The target is a DUF493 domain-containing protein from Bacteriovoracales.

Target sequence: MISELEKFKALLDDQYTWPAPYLFKFIVPSTELKTLEGMVEGNKLSEKPSKNGKYTSVSFTSVCNSSDEVIQMYQKVSTIPGILSL

Starting nanobody, numbered sequentially along the chain: EVQLVESGGGLVKPGGSLRLSCAASGRAISDLNMAWFRQAPGKEREFVSAITMSGNIHYADSVKGRFTISRDNAKNSLYLQMNSLRAEDTAVYYCAALALGILDLGGGLYPYWGQGTLVTVSS

Co-folded model of the target and the binder:
């Protein structure tokens, strides 16, 4: 049985020819914004706070060399409480 | 494997309401990150709403305040309540799922999709 992670990697490899720019989008509690910024240093971030300021939308494009690099980024940021990866 | 079947689409007048359902089988929806997408004729598929297995919810700006995503674990079903419908909401609506049990991802790429249900908003 193919693992769910392997299915996700196959989907990425079907959609992209690596290396490729990959657009990361996250919604993060604003109290955790600095934590996210520290995890994704070296990228030009677009940050847009929600209307009430409780959450911040963060997006950036990174050139990834493989689907593994995309997944590693998702796994790294998933440790942030309340983060949603889009 | 996960199978998804959408229902509840139809013809509705502007300002009206519809509730879409997505019946899941093969896995409990409590173990799935789930989303609704839509595709209007001649346009790219666009994100509508997501609910992660941990319960985090997101809406596209175009539907916030009008659409509500929910799930019923006992019926193993995902729902989209659509209120104040507009002509631009006309599209085929798709249910999608991602079963990554170690990650709470709402990413834009999903391996499981339903066949879609048509919503037409027209006078």
């Amino acid at each position: 049985m193919i693992s769910e992670l392997e299915k996700f990697k196959a989907l990425l490899d079907d959609q992209y020819t690596w290396p490729a720019p990959y657009l990361f989008k996250f919604i993060v509690p604003s109290t955790e914004l600095k934590t996210l910024e520290g995890m994704v240093e070296g990228n030009k971030l677009s940050e847009k706070p929600s209307k009430n300021g409780k959450y911040t939308s963060v997006s950036f494009t990174s050139v990834c060399n493989s689907s593994d690099e995309v997944i590693q980024m998702y796994q790294k940021v998933s440790t942030i409480p309340g983060i949603l990866s889009l | 494997e996960v199978q998804l079947v959408e229902s509840g689409g139809g013809l509705v007048k502007p300002g009206g309401s519809l509730r879409l359902s997505c019946a899941a089988s093969g896995r409990a929806i409590s173990d799935l990150n789930m989303a609704w997408f839509r595709q209007a004729p001649g346009k790219e598929r666009e994100f509508v709403s997501a609910i992660t297995m941990s319960g985090n919810i997101h809406y596209a700006d175009s539907v916030k305040g009008r659409f509500t995503i929910s799930r019923d674990n006992a019926k193993n079903s995902l729902y989209l309540q659509m209120n104040s419908l507009r002509a631009e909401d006309t599209a085929v609506y798709y249910c999608a799922a991602l079963a990554l049990g170690i990650l709470d991802l709402g990413g834009g790429l999903y391996p499981y999709w339903g066949q879609g249900t048509l919503v037409t908003v027209s006078s």

All structures and outcomes here were computed, with nothing measured in a lab.

For the binder carrying L100D+L105Y+G106D, association with the target was predicted to be less favorable than for the starting design. In the binder's CDR3, Leu100 had rested against target Glu4, Leu5 and Phe8, while Leu105 and Gly106 only grazed the area around target Ser85. The variant could not be placed reliably. An aspartate beside Glu4 and hydrophobic side chains is a plausible problem, but it was not tested alone.

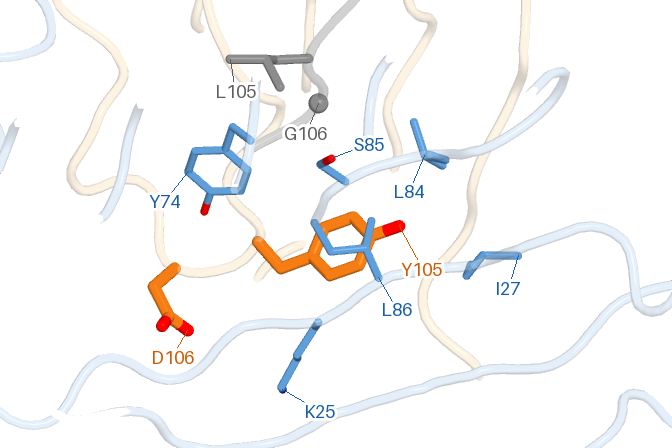
G106D and L105Y on the earlier pose near target Tyr74, Ser85 and Leu86, with old side chains gray, new ones orange and target residues blue. In every panel, a dashed line is a polar contact in that particular model; the discussion ignores those that don't recur across predictions.

R27H+L98V+Y112N, applied to the starting design, yielded a looser predicted binder. Binder Arg27 had formed a salt bridge with target Glu4, Leu98 had touched target Phe8, and Tyr112 had hydrogen-bonded to target Glu4 and Lys7. No dependable pose emerged, possibly because the shorter replacements could not reach that target helix.

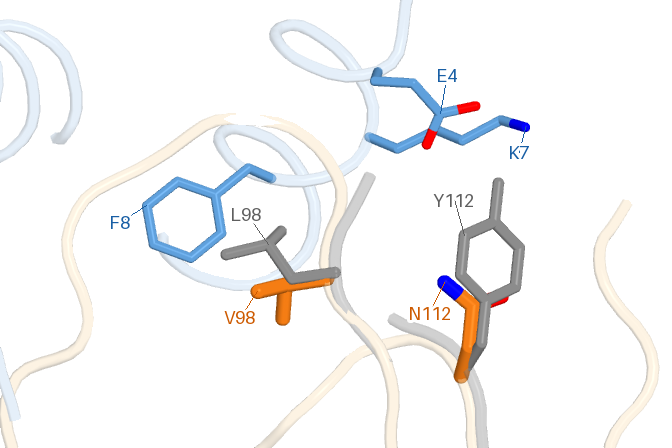
Y112N and L98V overlaid on the earlier pose beside target Glu4, Lys7 and Phe8.

Carrying G107Y, the binder was expected to attach less firmly. Gly107 in CDR3 had no steady target contact, and the variant's placement was uncertain, so contacts don't explain this. The loop may need glycine's flexibility or small size there.

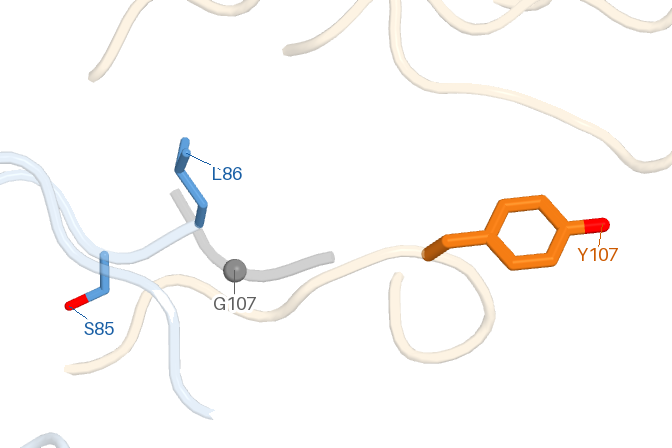
G107Y on the earlier pose, with target Ser85 and Leu86.

With L105H+G108N+Y112F, modelled association was disfavored relative to the start, and the binding geometry was unresolved. Phenylalanine lacks the hydroxyl that probably let binder Tyr112 hydrogen-bond to target Glu4 and Lys7. However, the variant also put polar side chains at lightly contacting Leu105 and noncontacting Gly108 in CDR3, so the blame can't be assigned.

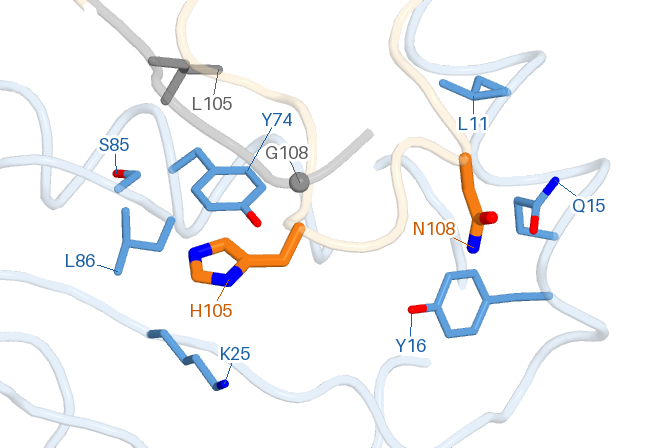
L105H and G108N superimposed on the earlier pose near target Leu11, Tyr74 and Ser85.

I57T gave a weaker predicted binder than the start. Ile57 in CDR2 had only brushed target Leu84, and the threonine variant had no trustworthy pose. So slight a contact explains little, though the smaller, more polar side chain might support the nearby loops less well.

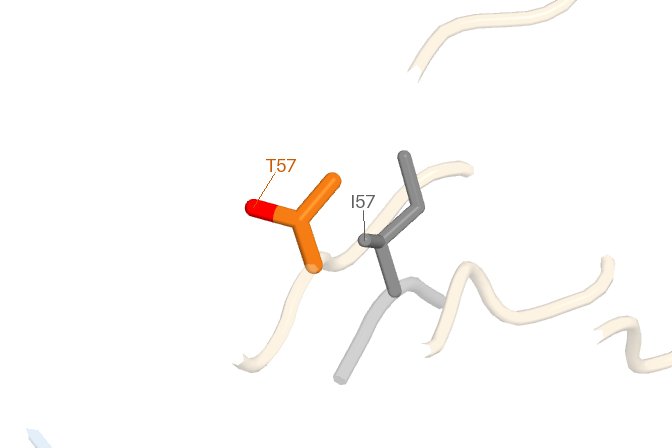
I57T, with no target residue close enough to draw.

With G106T, the binder was predicted to hold the target less firmly. Binder Gly106 had skimmed target Ser85 and Leu86, and no clear docking arrangement was found with threonine. A branched side chain could crowd that approach or restrict the CDR3 backbone.

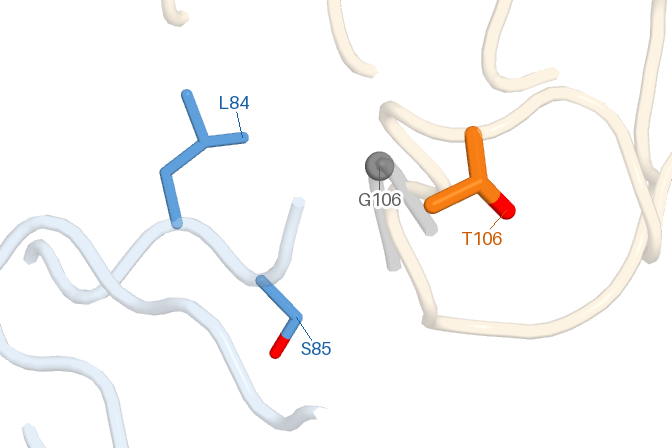
G106T laid over the earlier pose beside target Leu84 and Ser85.

For H58D+G106S+Y112N, computed association was poorer than for the start, which remained the best design so far. His58 in CDR2 had lain against target Ile27 and Leu84, unpromising neighbors for an aspartate. The variant also replaced the binder's flexible Gly106 and hydrogen-bonding Tyr112, and its pose was too uncertain to show what mattered.

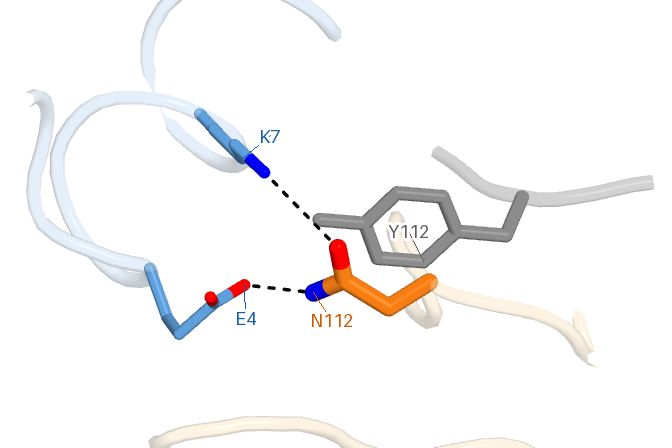
Y112N with target Glu4 and Lys7.

L32Y yielded a much tighter predicted binder and was carried forward. Leu32 in CDR1 had made no consistent contact, whereas tyrosine both packed against target Glu4 and hydrogen-bonded to it. Its longer reach and hydroxyl probably suit this acidic helix residue. Elsewhere, binder Asp104 gained a hydrogen bond to target Ser85 and binder Leu105 settled against target Leu84, although binder Leu100 lost target Leu5.

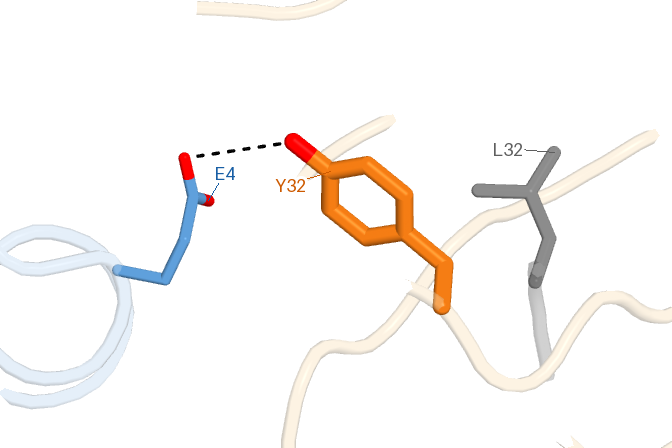
L32Y beside target Glu4.

Carrying L103I as well, the binder was expected to attach far more firmly, making this the best design so far. Either residue at this CDR3 position packed against target Leu84 and shared a backbone hydrogen bond with target Ser85. The differences lay elsewhere: binder Ala99 and Leu100 both gained target Leu5, Leu100 also reached target Gln75, and binder Tyr112 let go of target Glu4. Isoleucine favors an extended backbone, which may have seated the loop better.

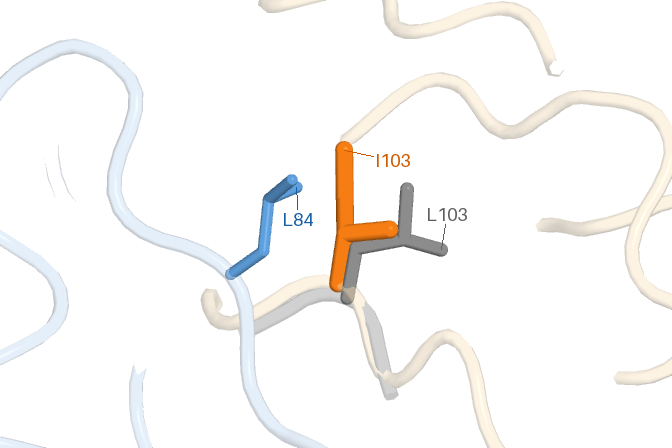
L103I next to target Leu84.

For the binder carrying N33D+N56S+L98A, predicted association was favored over the best design so far, and all three mutations were kept. Positions 33 in CDR1 and 56 in CDR2 had no steady target contact before or after, while Ala98 in CDR3 gave up leucine's contact with target Phe8. Binder Leu100 traded target Leu5 and Gln75 for Ile71, and binder Ile102 lost target Leu84. CDR3 may have repacked, but the contacts don't clearly explain the gain or single out a mutation.

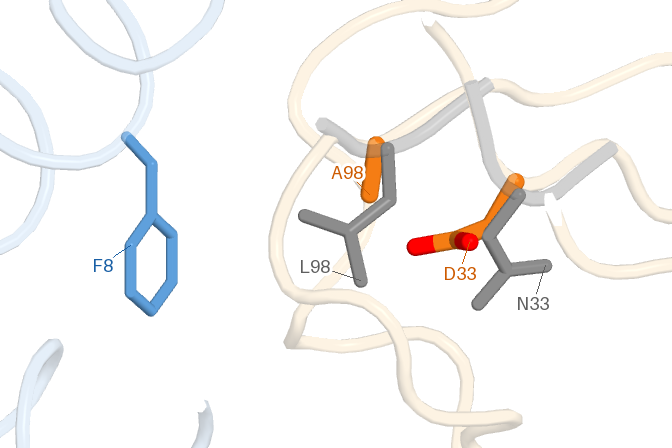
L98A and N33D, shown with target Phe8.

L100S, applied to that design, yielded a far looser predicted binder. Binder Leu100 had nestled among target Phe8, Ile71 and Tyr74, and serine kept only Phe8. Neighboring Ala99 also lost its contacts with target Glu4 and Leu5. Serine is probably too small and polar for this hydrophobic patch between helices, and new hydrogen bonds from binder Tyr32 and Tyr112 to target Glu4 did not compensate.

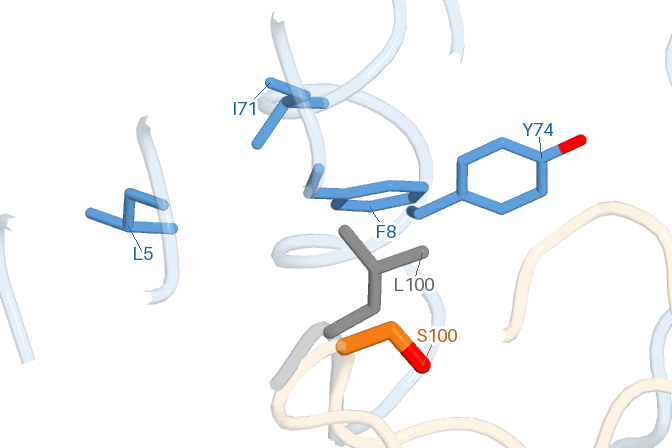
L100S among target Leu5, Phe8, Ile71 and Tyr74.

With H58N+L100F+I102L, the binder was modelled to attach much less firmly than the best design so far. Binder His58 had contacted target Leu84, Leu100 had filled the patch between the target helices, and Ile102 had fitted against target Phe26, Ile83 and Ser85. No reliable pose remained. Both CDR3 replacements were still hydrophobic, which hints that shape matters, though H58N may have contributed.

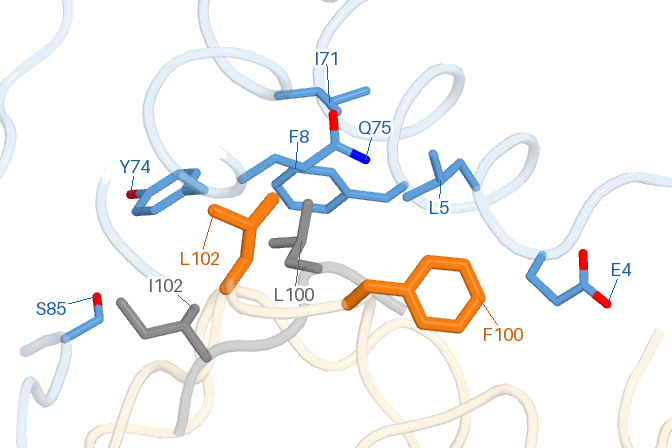
L100F and I102L on the earlier pose near target Phe8, Ile71, Tyr74 and Ser85.

For A99T, computed association was disfavored relative to the best design so far. Ala99 in CDR3 had sat against target Glu4 and Leu5, while threonine kept only Glu4. Binder Tyr32 and Tyr112 gained hydrogen bonds to Glu4, but the branched side chain seemed to fit this close approach to the helix less well.

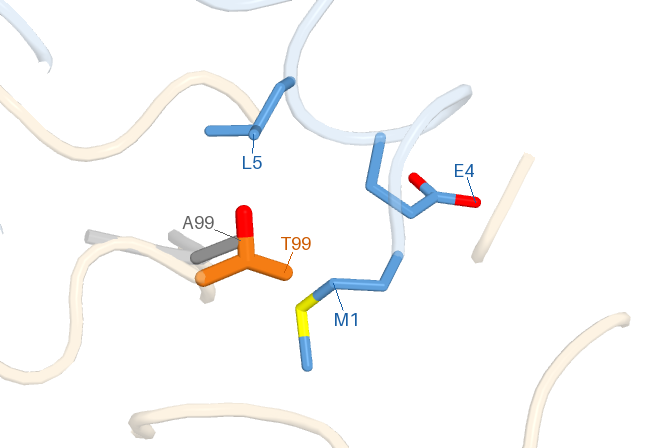
A99T beside target Met1, Glu4 and Leu5.

I102T produced a weaker predicted binder. The CDR3 side chain left target Phe26, Ile83 and Ser85 for target Tyr74 and Ser78, and binder Asp104 lost its hydrogen bond to Ser85. Threonine probably lacks the nonpolar bulk to hold isoleucine's place.

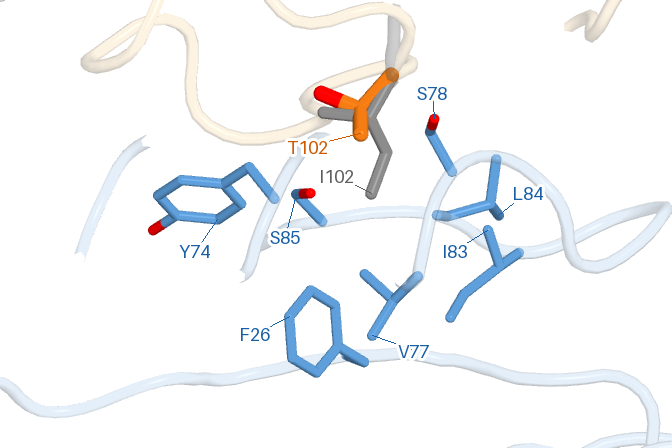
I102T with target Phe26, Tyr74, Ser78, Ile83 and Ser85.

Carrying L109Q, the binder was expected to grip less firmly than the best design so far. Glutamine kept this CDR3 position's contacts with target Phe8 and Tyr74 and even added a hydrogen bond to Tyr74. Binder Ile102 gained target Leu84, while binder Asp104 lost its packing against target Ser85. Stripping water from an amide beside these aromatic rings may have cost more than the new bond returned.

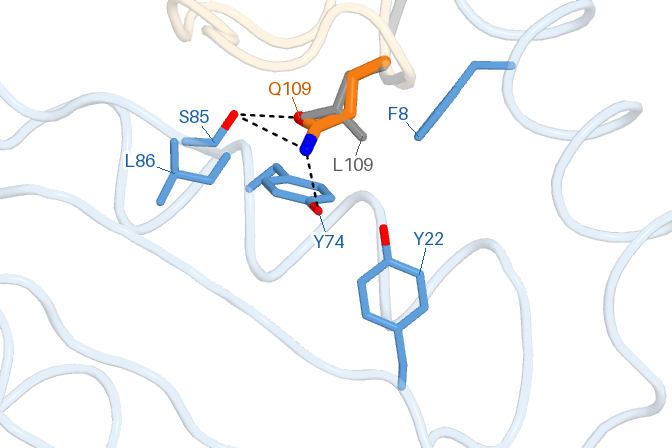
L109Q near target Phe8, Tyr22 and Tyr74.

With L100F alone, predicted association was strongly disfavored. Phenylalanine kept target Phe8 and Ile71 but exchanged Tyr74 for Leu5. Meanwhile, binder Ala99 lost target Leu5 and binder Pro111 lost target Phe8, suggesting that the ring displaced its neighbors. Together with L100S, this points to a site that wants roughly leucine's size and shape.

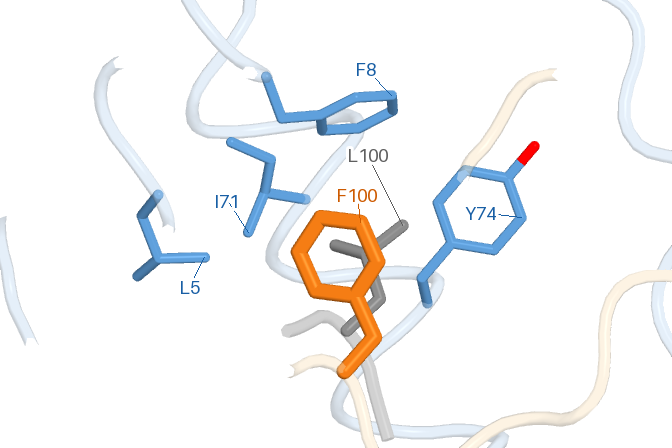
L100F among target Leu5, Phe8, Ile71 and Tyr74.

R27K+D104R+L109A yielded a much looser predicted binder than the best design so far. Binder Lys27 preserved the salt bridge to target Glu4, and binder Arg104 still hydrogen-bonded to target Ser85 while also reaching Tyr74. Binder Ala109, however, only grazed target Phe8, where leucine had packed against both Phe8 and Tyr74. Binder Ala99 and Pro111 also lost target Leu5 and Phe8, respectively. Lost hydrophobic packing is a likely cause, though none of these mutations was isolated.

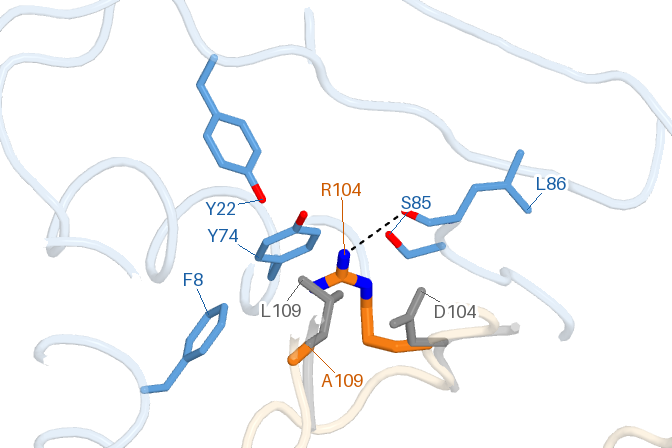
D104R and L109A with target Phe8, Tyr74 and Ser85.

The best design overall carried L32Y+N33D+N56S+L98A+L103I. It had a confidently modelled interface and was predicted to bind far better than the start.

Final sequence: EVQLVESGGGLVKPGGSLRLSCAASGRAISDYDMAWFRQAPGKEREFVSAITMSGSIHYADSVKGRFTISRDNAKNSLYLQMNSLRAEDTAVYYCAAAALGIIDLGGGLYPYWGQGTLVTVSS

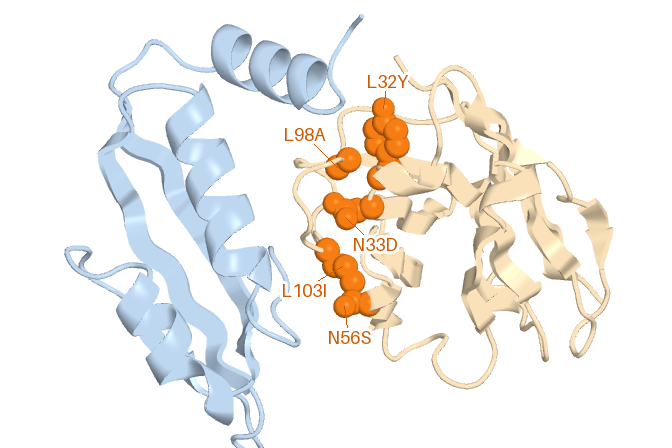
The whole final complex, with the target pale blue, the binder pale orange and side chains that differ from the start as orange spheres.

For this target, the predictions favored a CDR3 with closely fitted hydrophobic side chains. That meant a small Ala99 against target Glu4 and Leu5, Leu100 among target Phe8, Ile71 and Tyr74, Ile102 against target Phe26 and Ile83, and Leu109 against target Phe8 and Tyr74. Along the target's C-terminal loop, binder Ile103 and Leu105 packed against Leu84 and made backbone hydrogen bonds with Ser85, which binder Asp104 also bonded to. Isoleucine was strongly preferred to leucine at binder position 103.

At the target's charged helix, the predictions strongly favored tyrosine over leucine at binder position 32, where it still packed against target Glu4 in the final design, though without its hydrogen bond. Salt bridges from binder Arg27 to target Glu4 and binder Glu1 to target Lys7 were retained. The predictions argued against polar replacements at binder positions 57, 99, 100, 102 and 109, an aromatic ring at 100, and added bulk at glycines 106 and 107. Extra hydrogen bonds did not make up for a poorer hydrophobic fit.